Nanobody variants against bacterial Immunity protein 74

Target, Immunity protein 74: MKITGTSSYILIEVDNKVVKVQGELLVNGFAAYTDTMKNWEPPHEKEVIDSAMKQKIIQEALDYTKDFQFKIEFV

Starting nanobody (VHH): EVQLVESGGGLVQPGRSLTLSCAASGFTFSDKLMGWYRQAPGKQRELVAAILDGKAAYADSVKGRFTISRDNAKNSIYLQMNSLRPEDTALYYCAAALDFLNFGYWGQGTQVTVSS

This is the structural model for those sequences.
Amino acid sequence: MKITGTSSYILIEVDNKVVKVQGELLVNGFAAYTDTMKNWEPPHEKEVIDSAMKQKIIQEALDYTKDFQFKIEFV
Amino acid sequence: EVQLVESGGGLVQPGRSLTLSCAASGFTFSDKLMGWYRQAPGKQRELVAAILDGKAAYADSVKGRFTISRDNAKNSIYLQMNSLRPEDTALYYCAAALDFLNFGYWGQGTQVTVSS
């Protein structure tokens, strides 16, 4: 898994697919808005991210960042 | 080699101001999440302010008094500390997240002491 981003979104890479998640930079971490997780980024944009996949991505991202001093909060 | 060098700390009276500086080298500065942390004796280190893409976030305890800024031409961040209080006494660290959200690089710190 790879996570990158800006002050307004993060890019989560899972199995060579990327989802862009909108959010905002906070002092305690990044607040990621889960209702923006709808489709993979190109070239996989025709694939919808269903509720099961969304929860899988969220859990993997939380595990990936568990020891970071600056964390992601999925809201 | 990544280096972060803080300066501008000192002893000041309550209600006064200080400006901290952090000079960065050894990485592409302009697109990295940067922050100021502080640690008071006997307390956990805490994030005071962070900056990315010209957007800043602040701890509630310093909001309205402290301002983080970035100068990409000088590879530097700053912390303007106004209306200083005794509880702001701490060792202040510059930190860089070269891996996004993972603050893995730290300066040696600059001491700020606020005492009457």

The site comprised three largely hydrophobic stretches of the target: I3 to S7 with I10, E24 to F30, and F68 to I72. Initially, the binder's CDR2 lay against target T6, S7, L26 and V27, while CDR3 reached the I3 strand and the region around target F70. Binder L33 in CDR1 and L47 in the framework also met that phenylalanine. Numbering is sequential along each chain and follows no antibody scheme.

All structures and outcomes here were computed, and none has experimental backing. Each step changed the binder and was compared with the parent sequence, meaning the best design up to that point.

1. Y58→M in CDR2 with D99→P in CDR3 rendered the binder stickier toward the target in the prediction, and both were carried forward. Position 58 only grazed target V27 before and after, while P99 brushed target F68. Binder F103 gained a backbone hydrogen bond to target Q69, binder L101 traded target F30 for F68, and binder L52 and W106 lost target S7 and Q69, respectively. Proline may have stiffened the loop, but neither change was tested alone.

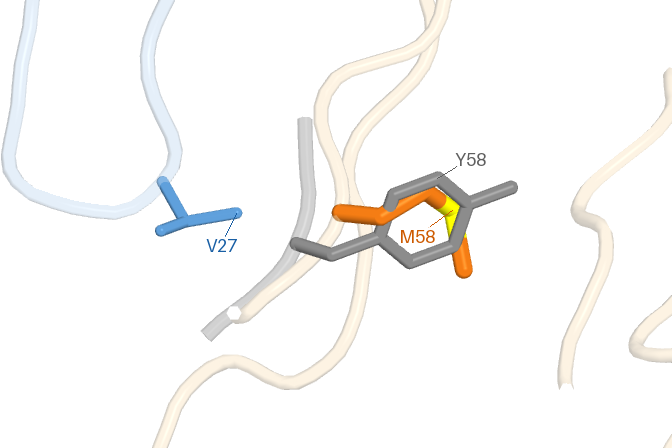
Y58→M beside target V27, with the old side chain gray, the new one orange and the target blue. These views use one predicted model apiece and draw its polar contacts as dashes; some don't hold up in repeat predictions, and the text doesn't count them.

2. The L52→D variant was expected to bind less tightly than the parent sequence. This CDR2 leucine had rested against target T6, and the variant could not be placed reliably. A short, charged side chain probably made a poor substitute for that nonpolar contact.

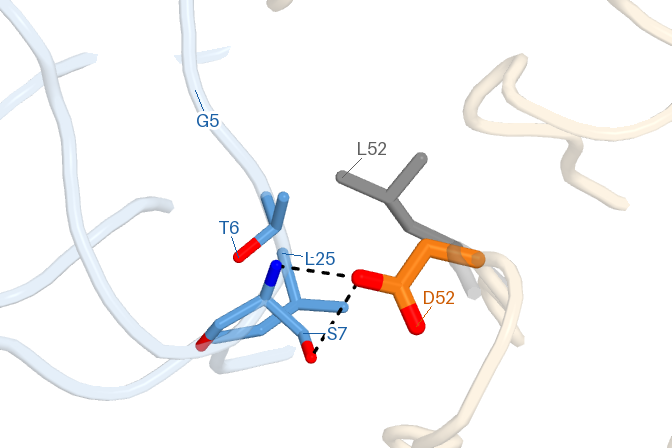
L52→D with target G5, T6, S7 and L25.

3. What L101→M did was reduce predicted binding. In CDR3, methionine kept leucine's contacts with target F68, F70 and I72 and added F30 and K71. However, binder F103 lost its hydrogen bond to target Q69, and binder L33 left target L25. The longer side chain may have extended its reach at the expense of the surrounding fit.

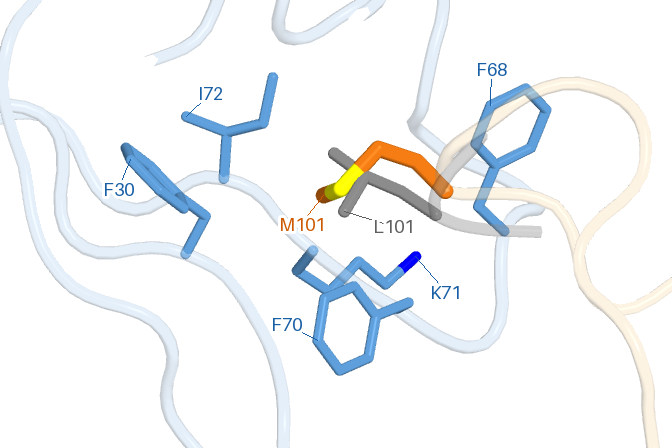
L101→M with target F30, F68, F70, K71 and I72.

4. Against the target, L101→F with N102→I made for a worse predicted binder. The original CDR3 pair had covered target F68, F70 and I72, whereas the variant had no dependable placement. Extra hydrophobic bulk may have fitted poorly, though the two effects could not be separated.

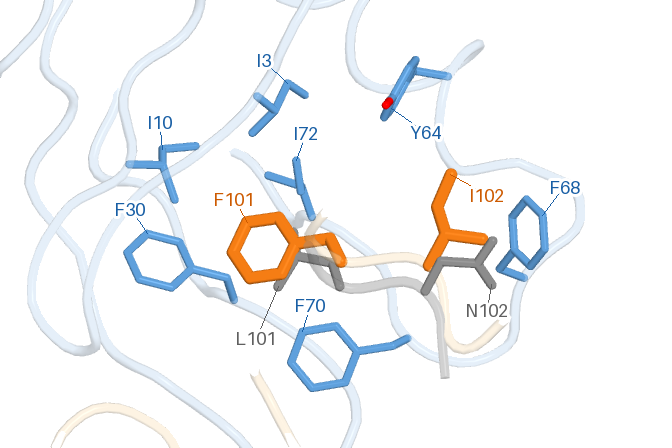
L101→F and N102→I amid target residues including F30, F68, F70 and I72.

5. L101→D left the modelled binder far less sticky toward the target. No trustworthy complex emerged, but leucine had sat among target F68, F70 and I72. Burying a carboxylate there would probably strip away its water without supplying a polar partner.

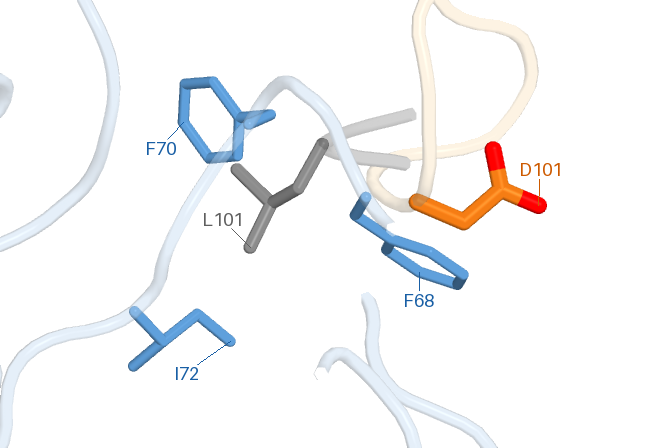
L101→D with target F68, F70 and I72.

6. The variant carrying L33→V and M58→W was expected to bind far less tightly than the parent sequence. Binder L33 had bridged target L25 and F70, while M58 only skimmed target V27. Valine may have been too short or tryptophan too bulky, but the uncertain structure left the cause open.

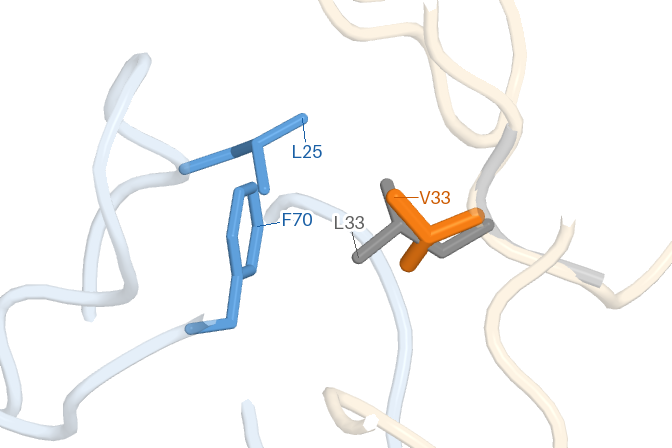
L33→V with target L25 and F70.

7. The effect of D53→P was to reduce predicted binding. This CDR2 aspartate had hydrogen-bonded to target S7, including its backbone. The variant's position was unresolved, but a proline side chain cannot make such bonds, which plausibly accounted for the loss.

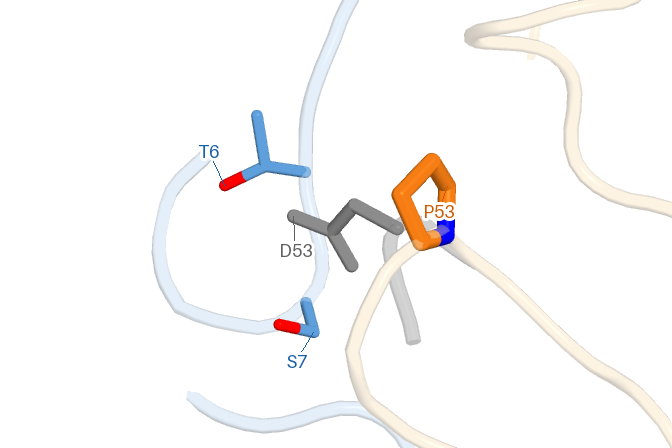
D53→P with target T6 and S7.

8. A57→L with F103→Q made for a far worse binder in the computation. Binder A57 in CDR2 had nestled against target L25, L26 and V27, and binder F103 had lain against target F70. No reliable arrangement was found, so crowding at 57, loss of the aromatic ring at 103, or both could have been responsible.

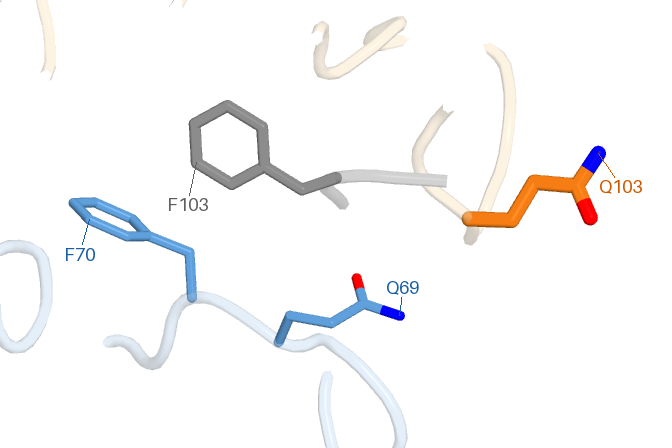
F103→Q, laid onto the earlier design's pose, with target Q69 and F70.

9. A59→V rendered the binder stickier in the model and joined the parent sequence. Either residue at this CDR2 position made only glancing contact with target V27. Elsewhere, binder A50 met target F70, and binder L52 and D53 settled against target S7, while binder A57 lost target L25 and L26 and binder L101 lost target F68. The benefit may have come from reseating the binder, since the local contact did not explain it.

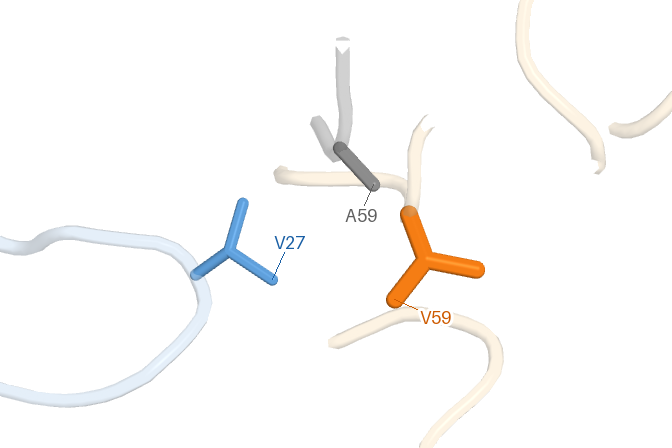
A59→V beside target V27.

10. The A50→K variant was predicted to bind far less tightly than the parent sequence. This CDR2 alanine had touched target F70; lysine instead lay against target L25 and V27 and hydrogen-bonded to the backbone of L26 and V27. Binder L33 lost target F70, and the hold of CDR2 on target S7 loosened. The new bonds apparently could not repay forcing a long, charged residue into a small space.

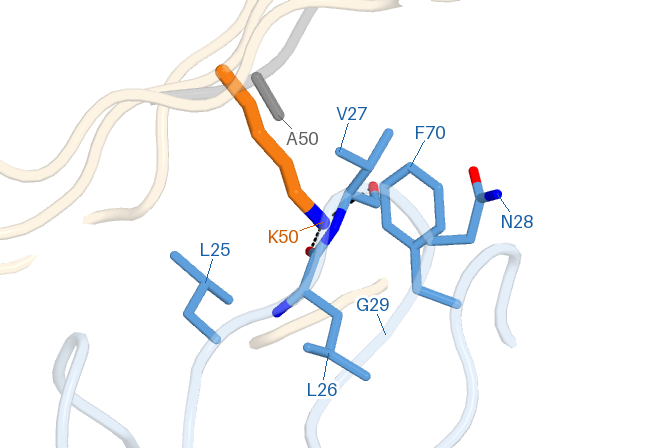
A50→K with target L25 through G29 and F70.

11. What L101→F did on its own was sharply reduce predicted binding. The ring kept target F70 and I72 and reached I10 and F30, but the parent's backbone hydrogen bond from position 101 to target F70 was absent. Binder A50 also lost target F70, binder F100 lost target I10, and binder D53 lost a hydrogen bond to target S7. As with methionine, a larger residue seemed to unsettle the wider interface.

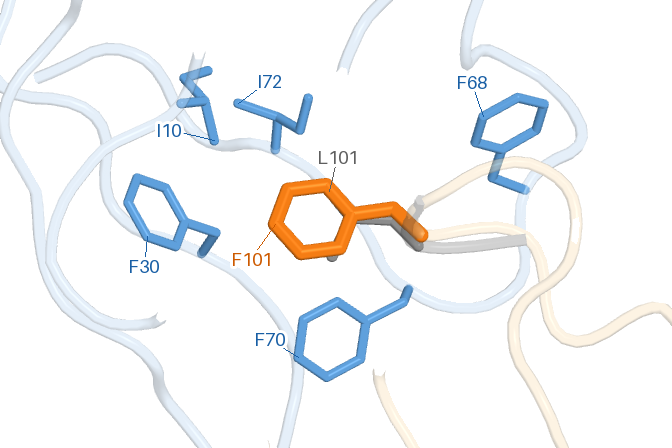
L101→F with target I10, F30, F68, F70 and I72.

12. Against the target, V59→M made for a worse predicted binder. Methionine still only brushed target V27. The contacts lost in step 9 returned, but target F70 lost its contact with binder A50 and its backbone bond to binder L101. This suggested that position 59 acted indirectly, through how the binder sat.

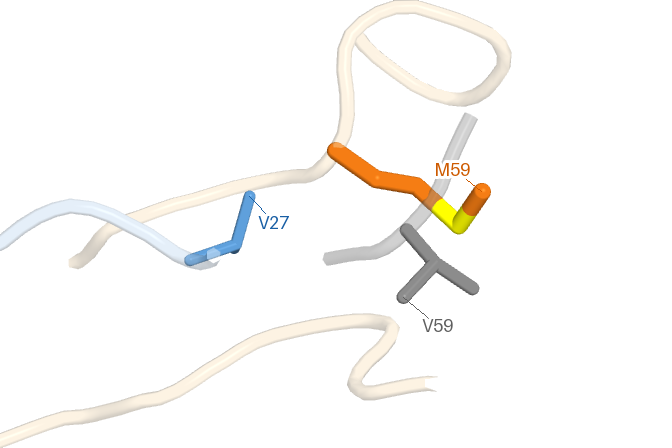
V59→M beside target V27.

13. K55→Q left the modelled binder about as sticky as before, and lysine was retained. Both side chains at this CDR2 position leaned on target S7, so that contact did not appear to need a positive charge.

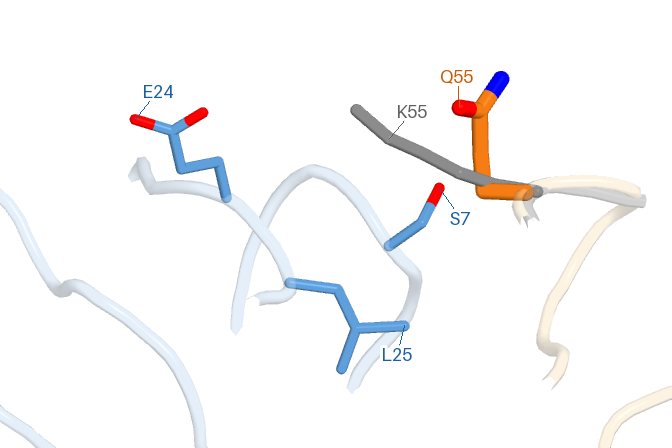
K55→Q with target S7, E24 and L25.

14. The variant combining A57→I and F103→T was expected to bind far less tightly than the parent sequence. Binder A57 had touched target V27, and binder F103 had covered target Q69 and F70. The variant could not be positioned with confidence. As in step 8, removing the ring was a plausible cause, but the accompanying change prevented a firm assignment.

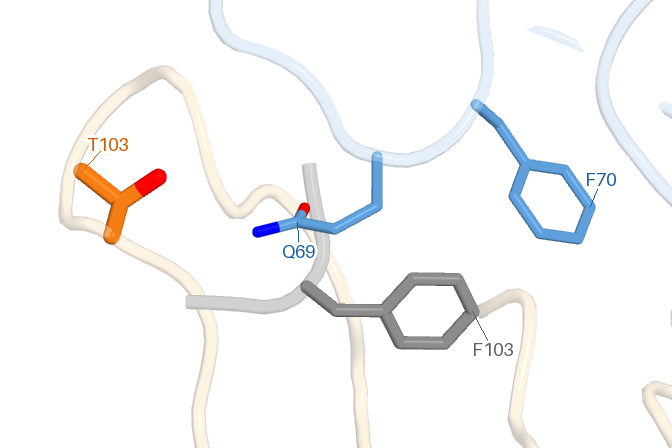
F103→T, laid onto the earlier design's pose, with target Q69 and F70.

15. Together, L101→R and N102→T greatly reduced computed binding. Binder L101 had fitted against target F70 and I72, with binder N102 against target F68. No credible complex was obtained. A charge in this hydrophobic patch was a likely problem, as in step 5, although threonine may have contributed.

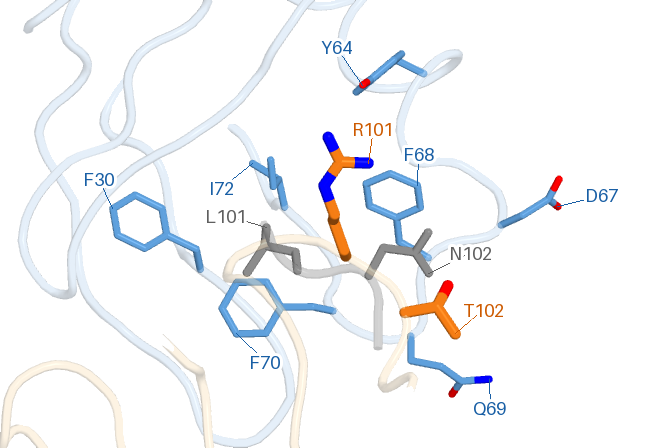
L101→R and N102→T amid target residues including F30, F68, F70 and I72.

16. D53→P, now tried in the parent containing V59, again made for a worse predicted binder. Aspartate had contacted target T6 and S7 and hydrogen-bonded to the latter, whereas proline made no lasting contact. Binder K55 gained target L25, apparently too little to replace the polar anchor.

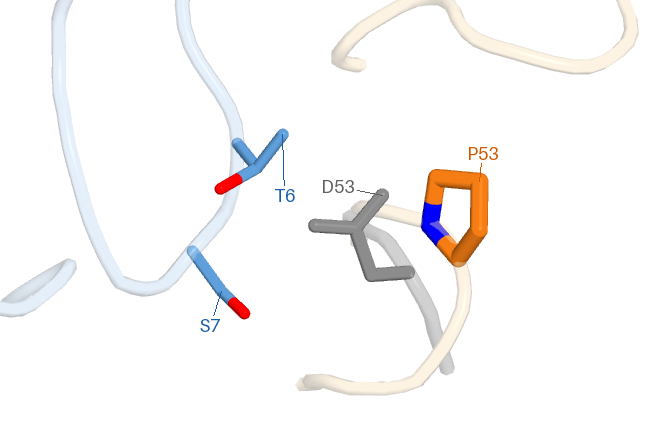
D53→P beside target T6 and S7.

17. F100→G rendered the binder far less sticky in the prediction. This CDR3 ring had spread across target I3, T4, G5 and I10. The variant had no well-defined placement, but glycine presumably left that surface uncovered and made the loop more flexible.

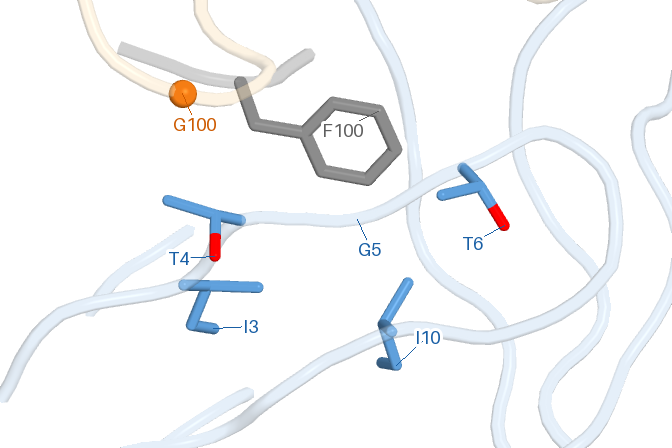
F100→G with target I3, T4, G5, T6 and I10.

18. The F100→W variant was expected to bind far less tightly than the parent sequence. Its binding geometry remained uncertain. Tryptophan preserved aromatic character, so the result suggested that the surface formed by target I3, T4, G5 and I10 also required phenylalanine's size and shape.

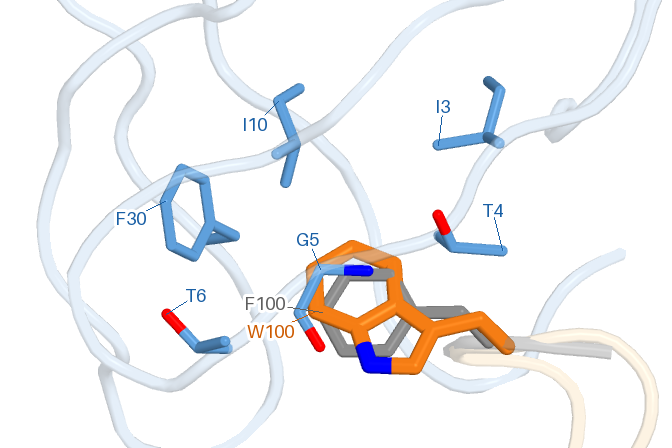
F100→W with target I3, T4, G5, T6, I10 and F30.

19. What A57→V did was greatly boost predicted binding, and the change was kept. Alanine had reached only target V27, while valine engaged L25, L26 and V27, and binder K55 also gained target L25. A compact, branched side chain probably filled spare room along this stretch. The larger residues in steps 8 and 14 had been paired with changes at binder F103, so those results had never ruled out enlarging position 57.

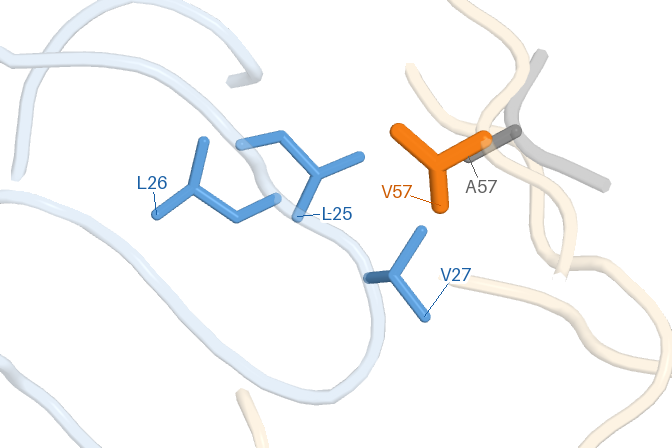
A57→V with target L25, L26 and V27.

The best design overall carried Y58→M, D99→P, A59→V and A57→V. It ranked far above the start in predicted binding, and its interface was modelled with confidence.

Final sequence: EVQLVESGGGLVQPGRSLTLSCAASGFTFSDKLMGWYRQAPGKQRELVAAILDGKAVMVDSVKGRFTISRDNAKNSIYLQMNSLRPEDTALYYCAAALPFLNFGYWGQGTQVTVSS

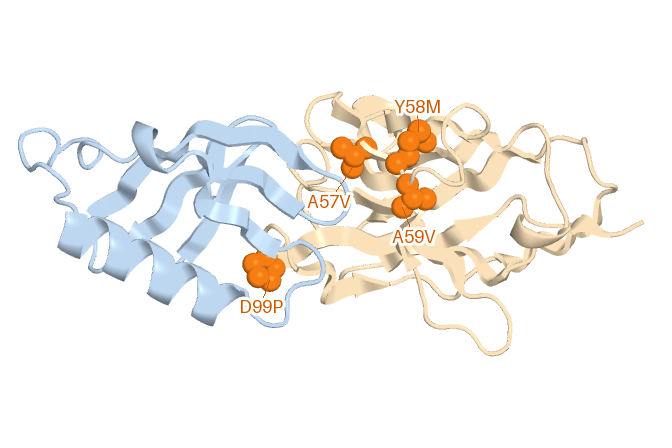
The final complex, with the target pale blue, the binder pale orange and the side chains that differ from the start as orange spheres.

The predictions favored a closely fitted hydrophobic interface built around target F70, which was contacted by binder L33, L47, A50, L101 and F103. In CDR3, they favored phenylalanine at 100 over the target's I3 strand and leucine at 101 against target F70 and I72, with backbone hydrogen bonds from binder 101 and 103 to target F70 and Q69. Binder L33 and F103 looked worth keeping, as did M58 and P99, although all were examined only in paired changes.

In CDR2, the predictions favored small alanine at 50, valine at 57 against target L25 to V27, and valine at the peripheral position 59. Binder L52 and the hydrogen-bonding D53 suited target T6 and S7. Binder position 55 accepted glutamine, though that was tested before the final model showed its lysine in a salt bridge with target E24.

On the binder, the predictions argued against lysine at 50, aspartate at 52 or 101, proline at 53, methionine at 59, removal of the ring at 100, and larger side chains at 100 or 101. Reaching more target residues did not help when it came at the cost of the existing packing and hydrogen bonds.